Researcher: The target is an MGMT family protein from Lactobacillaceae, possibly a single domain of it. The site combines helices with neighboring loops, and the binder is a nanobody.

The target sequence is MEKLYWDTIQLSNQKLYFTVNNNGLNFISDPNQNLSQVYDFYPHAQFEFRKQPAVTNRYVETFENYILGDQKQLRLPIDIAAAGNSALRKVWRVIYQIPYGSIETVQSVAAQAGVKKETVERALRESPLTMIIPVHRVFCPENLGQDLRGGVAMRTQLIEMEAMNGLDDIE

The starting nanobody is QVQLQESGGGLVQPGGSLRLSCAASGSTISDNWVGWYRQAPGKQREPVAISLTRPGAIYAEPVKGRFTISRDNAQNKVYLQMNSLKPEDTAVYYCWLFELPTSEHSWGQGTQVTVSS

The two are predicted to dock like this:
């Protein structure tokens, strides 16, 4: 049974749960979900959940600073090697590299990852992580919040925040 | 109930310029995302430029530096200034409005832009 250390982060008036294993962050919930959503991404795992602020405080502080627009970089260890399949993990690696305040299309991500468009769409639905894997930076106008991680409100909030802060700091 | 009316399309030579205009009614653009998509023959509709509610715009990579989106919140209009046009820019251009509170999309009927050498 694998230990997961958990905590919450506040996004406006919504709560997100996250979990950290011995190697790093492996799950962030959608708004209005709970810890059990982790099994959507690791369906064959058995987890023991522990709340231990000494482990999780650095993650909470980093995410809250990012959400407030005070910090662009989410320099935290992640471990999603057990999630999805090899094709999905290729896509998540491409998405991980999309810069703060930038937007890519599904087609561009598919080309970079060497996969079909449908695989990118699946990766956007099934990413165990949001924000640090910036699924909101892959623009899906025809399907902005349907089935995608975070939902419309979270995704649009993050896009707007990053566009504003990117202009202030760089251009 | 939201209605979007494009104008300003046409035929232009490579290197030329066009300015697209979109008049919105039934919703105010000041609180919403507005922008332009395009669809070339045989291709899927793709984003071109999106104006956010705050200062800021998102441009597709092929148009950065050549296209500029702007808005006039008082007249409820959005514009696309297209410079240094290339044959690859040939498409039907659609005005788009996304209502943030309701997550609803609205589309115009489209205006043809043809860049012919």
């Amino acid at each position: 049974m694998e230990k997961l250390y958990w905590d919450t982060i506040q996004l406006s008036n919504q709560k997100l749960y996250f979990t950290v294993n011995n190697n790093g962050l492996n799950f962030i919930s959608d708004p209005n979900q709970n810890l059990s959503q982790v099994y959507d991404f690791y369906p064959h795992a058995q987890f023991e959940f522990r709340k231990q602020p000494a482990v999780t405080n650095r993650y909470v502080e980093t995410f809250e600073n990012y959400i407030l627009g005070d910090q662009k970089q989410l320099r935290l260890p992640i471990d999603i090697a057990a999630a999805g399949n090899s094709a999905l993990r290729k896509v998540w690696r491409v998405i991980y590299q999309i810069p703060y305040g930038s937007i890519e299309t599904v087609q561009s991500v598919a080309a970079q990852a060497g996969v079909k468009k449908e695989t990118v769409e699946r990766a956007l639905r099934e990413s165990p992580l949001t924000m640090i894997i910036p699924v909101h930076r892959v623009f899906c106008p025809e399907n902005l919040g349907q089935d995608l991680r975070g939902g419309v409100a979270m995704r649009t909030q993050l896009i707007e925040m990053e566009a504003m802060n990117g202009l202030d700091d760089i251009e | 109930q939201v209605q979007l009316q494009e104008s300003g399309g046409g035929l232009v030579q490579p290197g030329g310029s066009l300015r697209l205009s979109c008049a919105a009614s039934g919703s105010t653009i000041s609180d919403n995302w507005v922008g332009w998509y395009r669809q070339a023959p045989g291709k899927q509709r793709e984003p071109v430029a999106i104006s956010l509610t705050r200062p800021g715009a998102i441009y597709a990579e092929p148009v950065k530096g050549r296209f500029t989106i702007s808005r006039d919140n008082a007249q409820n209009k959005v514009y696309l200034q297209m410079n240094s046009l290339k044959p690859e820019d040939t498409a039907v251009y659609y005005c788009w409005l996304f209502e943030l509170p309701t997550s609803e999309h609205s589309w115009g009927q489209g205006t043809q832009v043809t860049v012919s050498s």

Modeller: All structures and outcomes here come from computational prediction, with nothing measured. Numbering runs sequentially along each chain, without an antibody scheme. Initially the binder's CDR1 and CDR2 meet the helix carrying target Glu160, CDR3 reaches target Pro141, Leu144 and Val152, and framework residues lie against the target's loops.

Researcher: How does the binder fare with Ile58Val in CDR2?

Modeller: It is predicted to be harmless, with no gain. Valine is one carbon shorter but still rests against target Ile103. The starting design remains the current lead.

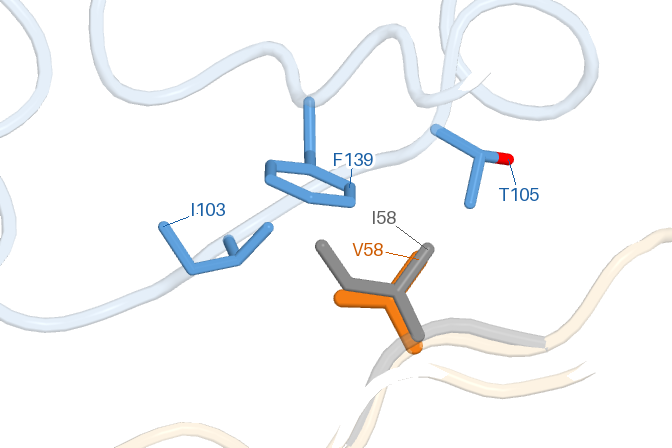
Ile58Val near target Ile103, Thr105 and Phe139, with the old binder laid onto the new pose, the old side chain gray, the new one orange and target residues blue. Throughout, dashed lines are the polar contacts of just the one model drawn; some don't hold up in repeat predictions, and the text doesn't count them.

Researcher: What about Trp33His/Arg54Tyr/Ser103Trp, across all three CDRs?

Modeller: That is computed to be unfavorable, and it is dropped. No reliable placement emerges. Binder Trp33 covers target Phe139, Thr156 and Ile159 and hydrogen-bonds to Glu160. A smaller histidine probably cannot cover as much, though the other substitutions may share the blame.

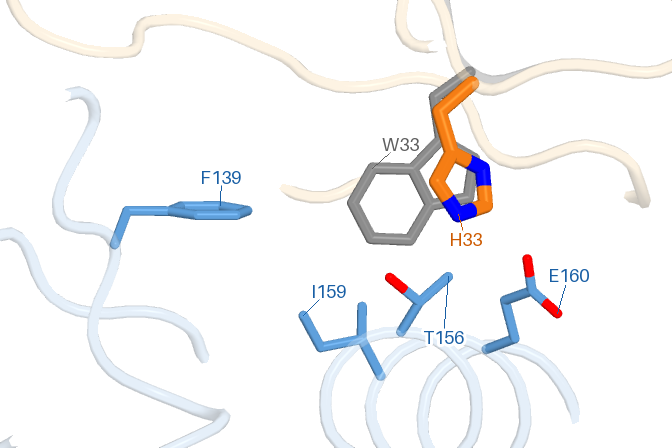
Trp33His beside target Phe139, Thr156, Ile159 and Glu160.

Researcher: And Ser103Glu alone, in CDR3?

Modeller: This is expected to enhance affinity, and becomes the current lead. Serine only grazes target Val152, whereas glutamate lies against it, perhaps because its longer chain bridges the gap.

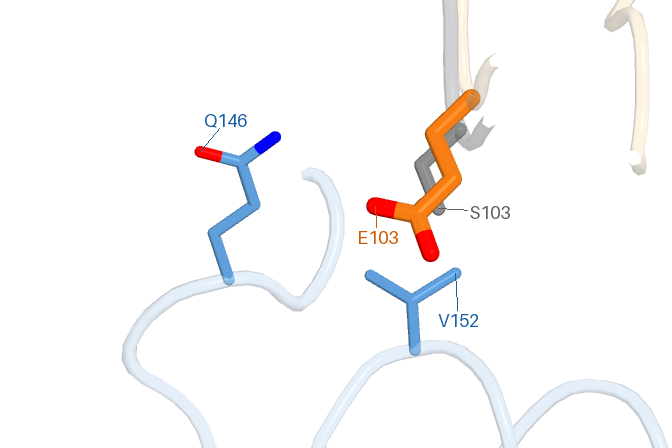
Ser103Glu with target Gln146 and Val152.

Researcher: What happens with Thr53Ser/Arg54Leu/Pro55Gly in CDR2?

Modeller: The trio is predicted to be helpful and is carried forward. Binder Ser53 keeps threonine's hydrogen bonds to target Glu160. Leu54 preserves arginine's contact with target Met164, while also resting on Glu160 and bonding to it through the backbone. Gly55 gives up proline's faint contacts. A more flexible loop may settle better around Glu160, but no substitution is isolated.

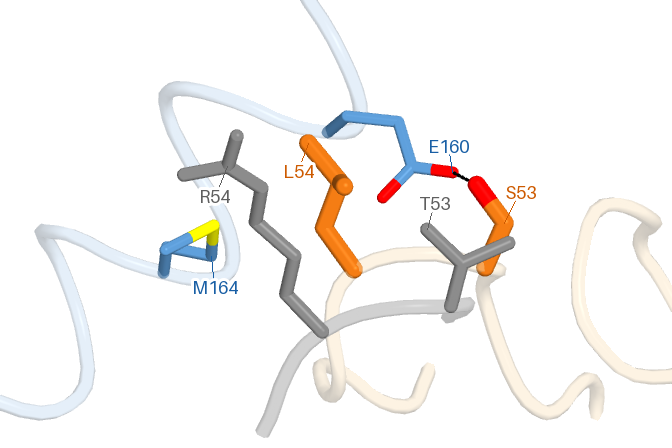
Arg54Leu and Thr53Ser with target Glu160 and Met164.

Researcher: How does Trp33His/Leu52Lys/Ser53Gln compare?

Modeller: It is expected to reduce affinity sharply, so the current lead stands. The binder has no dependable pose. All three original residues touch target Glu160, and Trp33 and Leu52 also cover target Ile159. Lysine could in principle pair with glutamate, but losing that nonpolar cover may matter more.

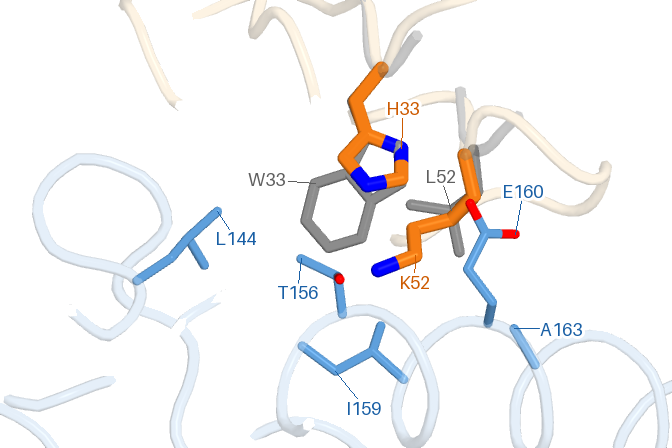
Trp33His and Leu52Lys near target Thr156, Ile159 and Glu160, with the variant laid onto the earlier design's pose.

Researcher: What does Ser53Tyr/Glu103Phe do?

Modeller: The pair is computed to be strongly unfavorable and is discarded. In the current lead, binder Ser53 hydrogen-bonds to target Glu160, and binder Glu103 to target Gln146. The variant cannot be placed with confidence. Either ring might crowd the interface, and phenylalanine cannot supply glutamate's hydrogen bond.

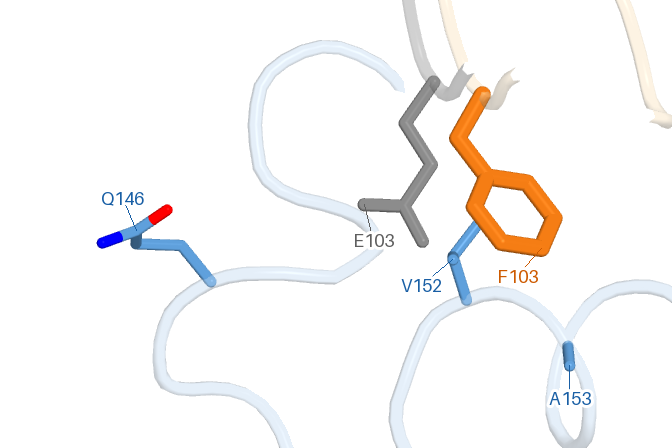
Glu103Phe with target Gln146, Val152 and Ala153.

Researcher: What about Glu104Asp in CDR3?

Modeller: The prediction is that it is harmless but no better, so it is not adopted. Neither residue touches the target consistently, and the charge is unchanged.

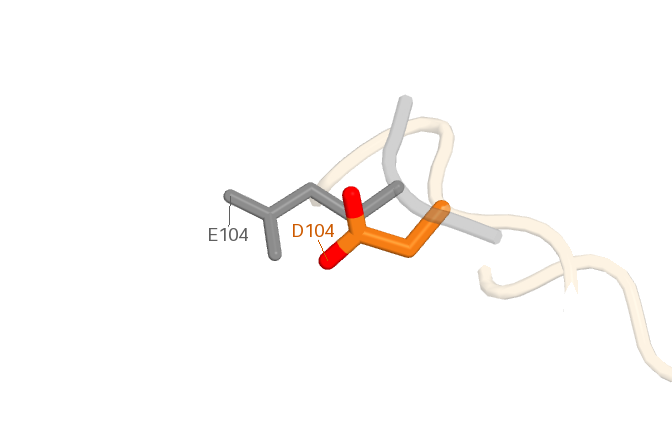
Glu104Asp, with no target residue close enough to be drawn.

Researcher: And Glu104Asp/His105Asn together?

Modeller: Affinity is expected to stay about the same, as does the current lead. Binder Asp104 remains out of contact. His105 lies against target Glu142, while Asn105 merely brushes target Pro141. Framework Gln44 gains a hydrogen bond to target Gln107, possibly offsetting the lighter contact.

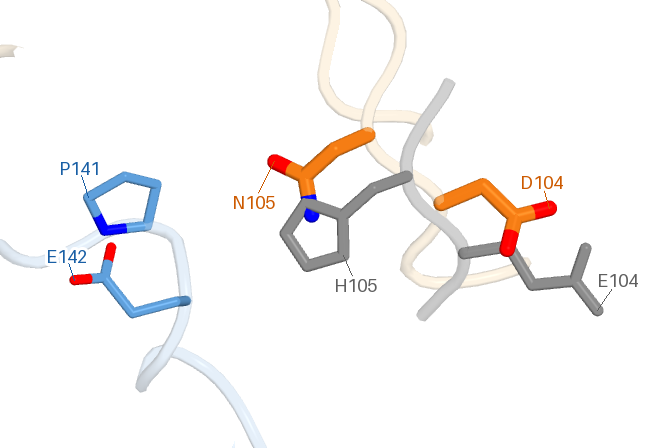
His105Asn and Glu104Asp, shown with target Pro141 and Glu142.

Researcher: How does the trial of Gly56Phe/Leu100Val/His105Lys turn out?

Modeller: It is predicted to be harmful and is set aside. Binder Phe56 presses on target Ala163, which glycine only skims. Val100 keeps leucine's contact with target Thr156, and position 105 moves from target Glu142 to Leu144. However, binder Trp33 loses target Leu144, and binder Leu54 loses both its packing and its backbone bond with target Glu160. The new contacts may come at the cost of a well-seated CDR2.

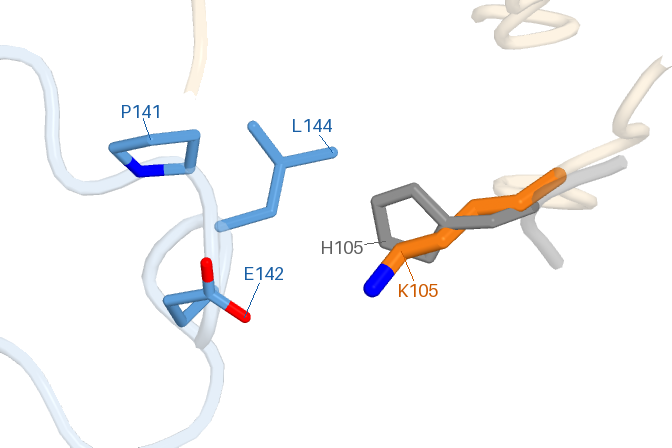
His105Lys with target Pro141, Glu142 and Leu144.

Researcher: What comes of Ala57Lys/Glu103Val?

Modeller: This is computed to be favorable and becomes the current lead. Binder Val103 gives up the hydrogen bond to target Gln146 but nestles against Leu144, Gly145 and Val152, a largely nonpolar patch that plausibly suits it. Lys57, in CDR2, lightly touches target Ala163 and Leu167, where alanine had no lasting contact. Some contacts elsewhere go, including binder Gln44's bond to target Lys117. Neither substitution can take sole credit.

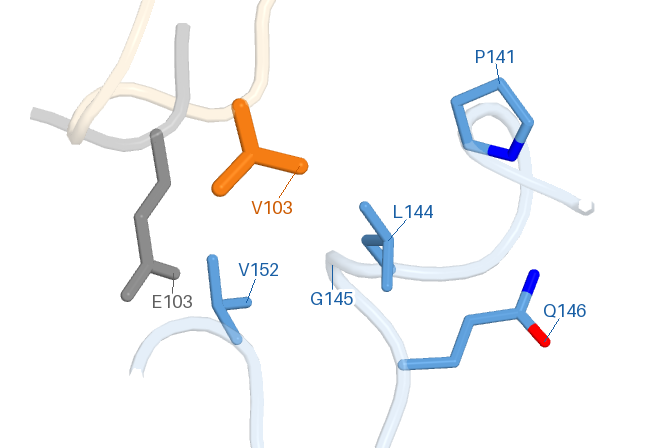
Glu103Val with target Leu144, Gly145, Gln146 and Val152.

Researcher: What about Leu52Arg/Leu54His?

Modeller: A large reduction in affinity is expected, and the pair is rejected. Both binder leucines lie against target Glu160, with Leu52 also on Ile159, and the variant finds no convincing pose. More polar side chains may fit poorly here, even beside an acidic residue.

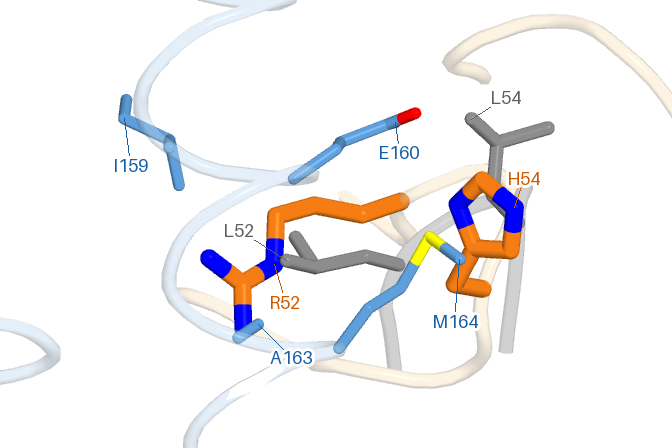
Leu52Arg and Leu54His with target Ile159, Glu160, Ala163 and Met164.

Researcher: And Gly56Trp by itself?

Modeller: It is predicted to be very harmful and is not kept. Binder Gly56 sits just within reach of target Ala163 and Met164, and with tryptophan the placement becomes unreliable. The loop may lack room or need glycine's backbone freedom, which also fits the trial containing phenylalanine here.

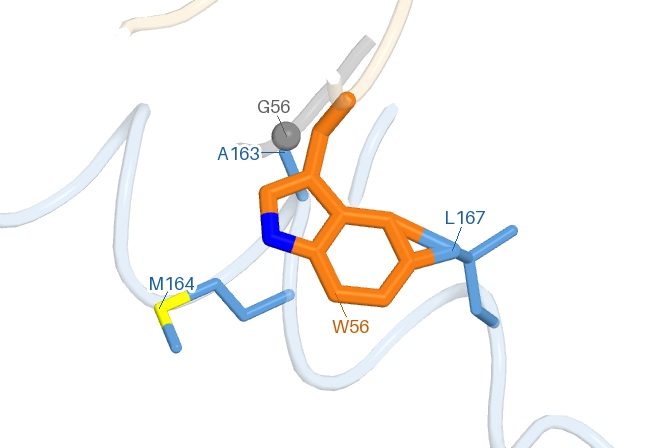
Gly56Trp with target Ala163, Met164 and Leu167.

Researcher: How does Phe98Trp in CDR3 fare?

Modeller: It is computed to be unfavorable, so phenylalanine stays. Binder Phe98 rests on target Pro141 and Leu144. Tryptophan keeps Leu144 and reaches Val152 and Thr156, but leaves Pro141. The larger ring may fit less well despite its wider reach.

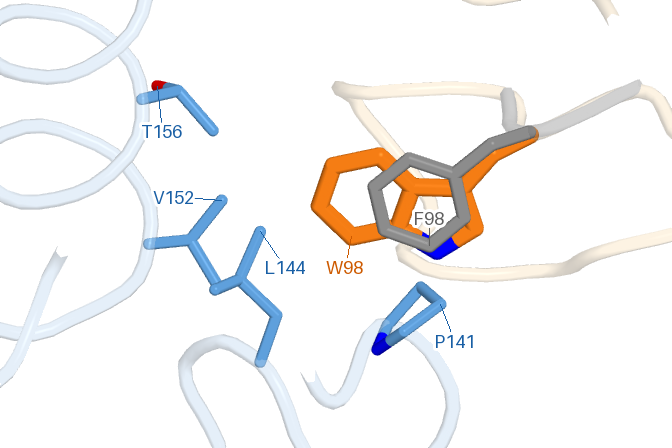
Phe98Trp with target Pro141, Leu144, Val152 and Thr156.

Researcher: What is the result of Leu52Gly/Gly55Asp?

Modeller: These substitutions are expected to reduce affinity greatly and are dropped. No trustworthy pose remains. Glycine removes the side chain covering target Ile159 and Glu160, while aspartate adds charge and restricts the loop near target Met164. Either could be responsible.

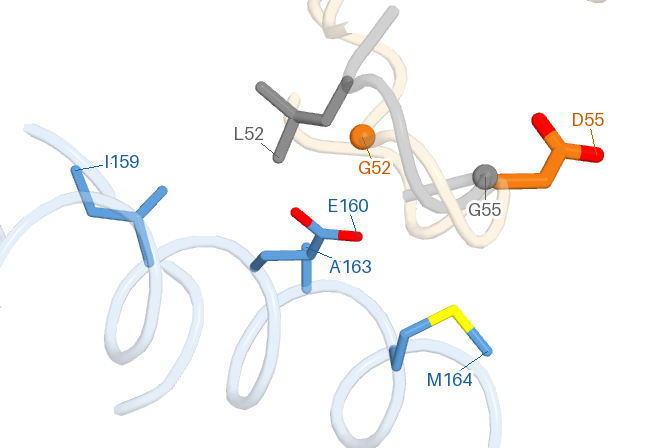
Leu52Gly and Gly55Asp with target Ile159, Glu160 and Met164.

Researcher: And Leu52Arg/Val103Thr?

Modeller: This is predicted to be severely harmful, leaving the current lead in place. The binder's position is uncertain. Threonine resembles valine in shape but brings a hydroxyl to the patch around target Leu144 and Val152. Since this site has accommodated polar residues before, losing binder Leu52 from target Ile159 seems the likelier cause.

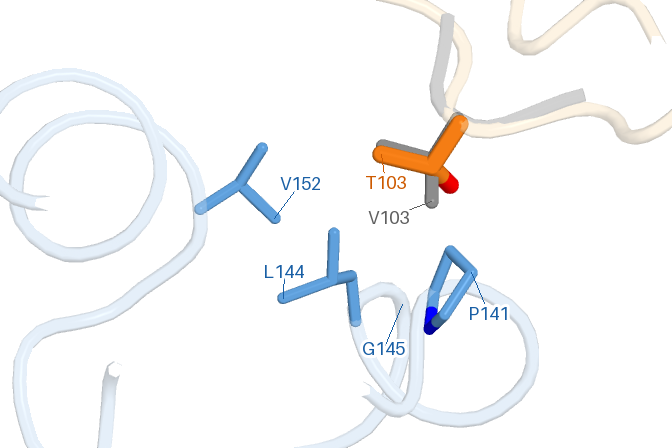
Val103Thr near target Leu144, Gly145 and Val152, with the variant laid onto the earlier design's pose.

Researcher: What about Ile50Phe/Leu52Ala?

Modeller: The combination is computed to be highly unfavorable and is not retained. Binder Ile50 sits against target Phe139, and Leu52 against Ile159 and Glu160, but the variant has no secure placement. Both replacements are nonpolar, suggesting that shape matters too: phenylalanine may crowd its site, or alanine leave a gap.

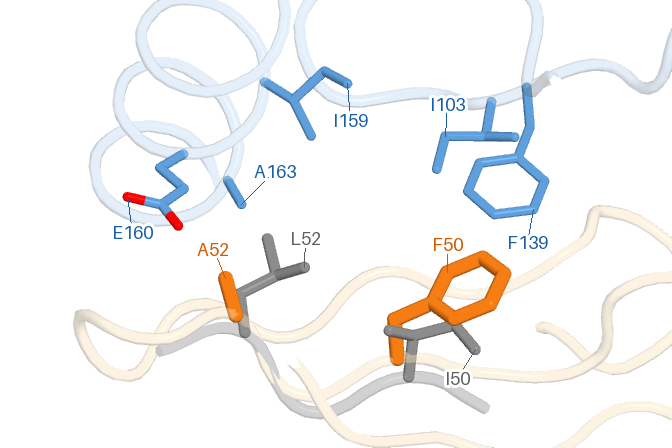
Leu52Ala and Ile50Phe with target Phe139, Ile159 and Glu160.

Researcher: How does Pro101Glu/Glu104Asp/His105Asn in CDR3 do?

Modeller: It is expected to enhance affinity and becomes the current lead. Binder positions 101 and 104 make no consistent contact before or after. Asn105 keeps histidine's packing and backbone hydrogen bond with target Pro141, but loses Glu142. Elsewhere, binder Pro47 shifts from target Phe139 to Ile103, and binder Ile58 gains target Ala163. These contacts do not clearly explain the gain. Glu104Asp/His105Asn was neutral earlier, which hints at Pro101Glu, but that was on a different lead.

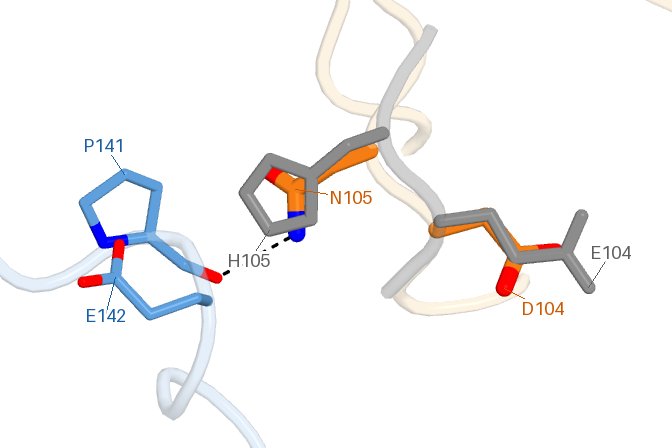
His105Asn and Glu104Asp, shown with target Pro141 and Glu142.

Researcher: What happens with Leu52Arg/Ile58Met?

Modeller: It is predicted to be very harmful and is rejected. No credible pose is found. Methionine replaces a branched side chain resting on target Ile103 and Ala163, while arginine again replaces the leucine on target Ile159 and Glu160. The recurring loss points toward binder Leu52, although it is never changed alone.

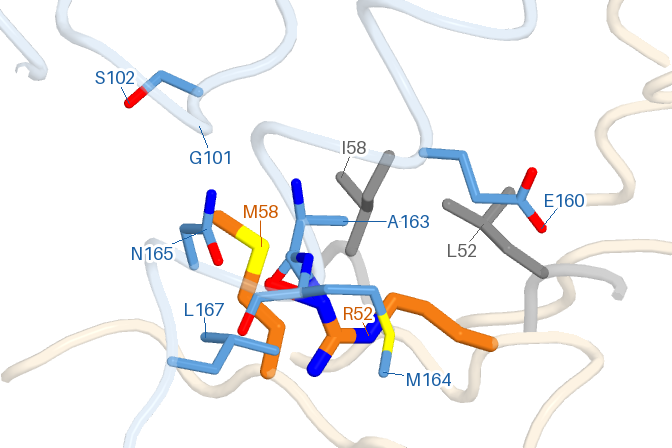
Leu52Arg and Ile58Met with target Glu160, Ala163 and Met164.

Researcher: Which design is best overall?

Modeller: The one carrying Thr53Ser/Arg54Leu/Pro55Gly/Ala57Lys/Pro101Glu/Ser103Val/Glu104Asp/His105Asn. It is computed to be far more favorable than the start, with moderate confidence in its interface.

Its sequence is QVQLQESGGGLVQPGGSLRLSCAASGSTISDNWVGWYRQAPGKQREPVAISLSLGGKIYAEPVKGRFTISRDNAQNKVYLQMNSLKPEDTAVYYCWLFELETVDNSWGQGTQVTVSS

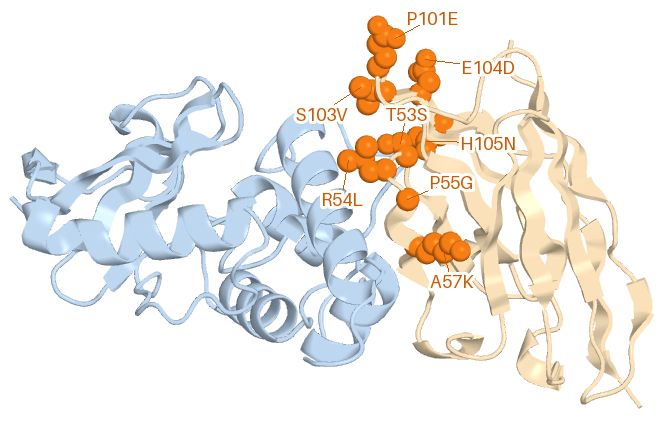
The whole final complex, with the target pale blue, the binder pale orange and side chains that differ from the start as orange spheres.

Researcher: So what does this target want from a binder?

Modeller: The predictions favor nonpolar cover around target Ile159 and Glu160, together with hydrogen bonds to Glu160. Binder Trp33 supplies both, Leu52 adds cover, and a small Ser53 and the backbone of Leu54 add bonds. Target Phe139 is met by binder Trp33, Tyr37, Ile50 and Trp96, and target Ile103 by a branched side chain at binder position 58.

In CDR3, they favor phenylalanine at 98 against target Leu144, with Leu100 on target Thr156. Position 103 does well reaching target Val152, with valine in the best design, and histidine or asparagine at 105 can bond to the backbone of target Pro141.

They argue against tryptophan at binder positions 56 and 98. Less directly, since those substitutions come in groups, they also argue against replacing Trp33, enlarging Ser53, or making Leu52 charged or small.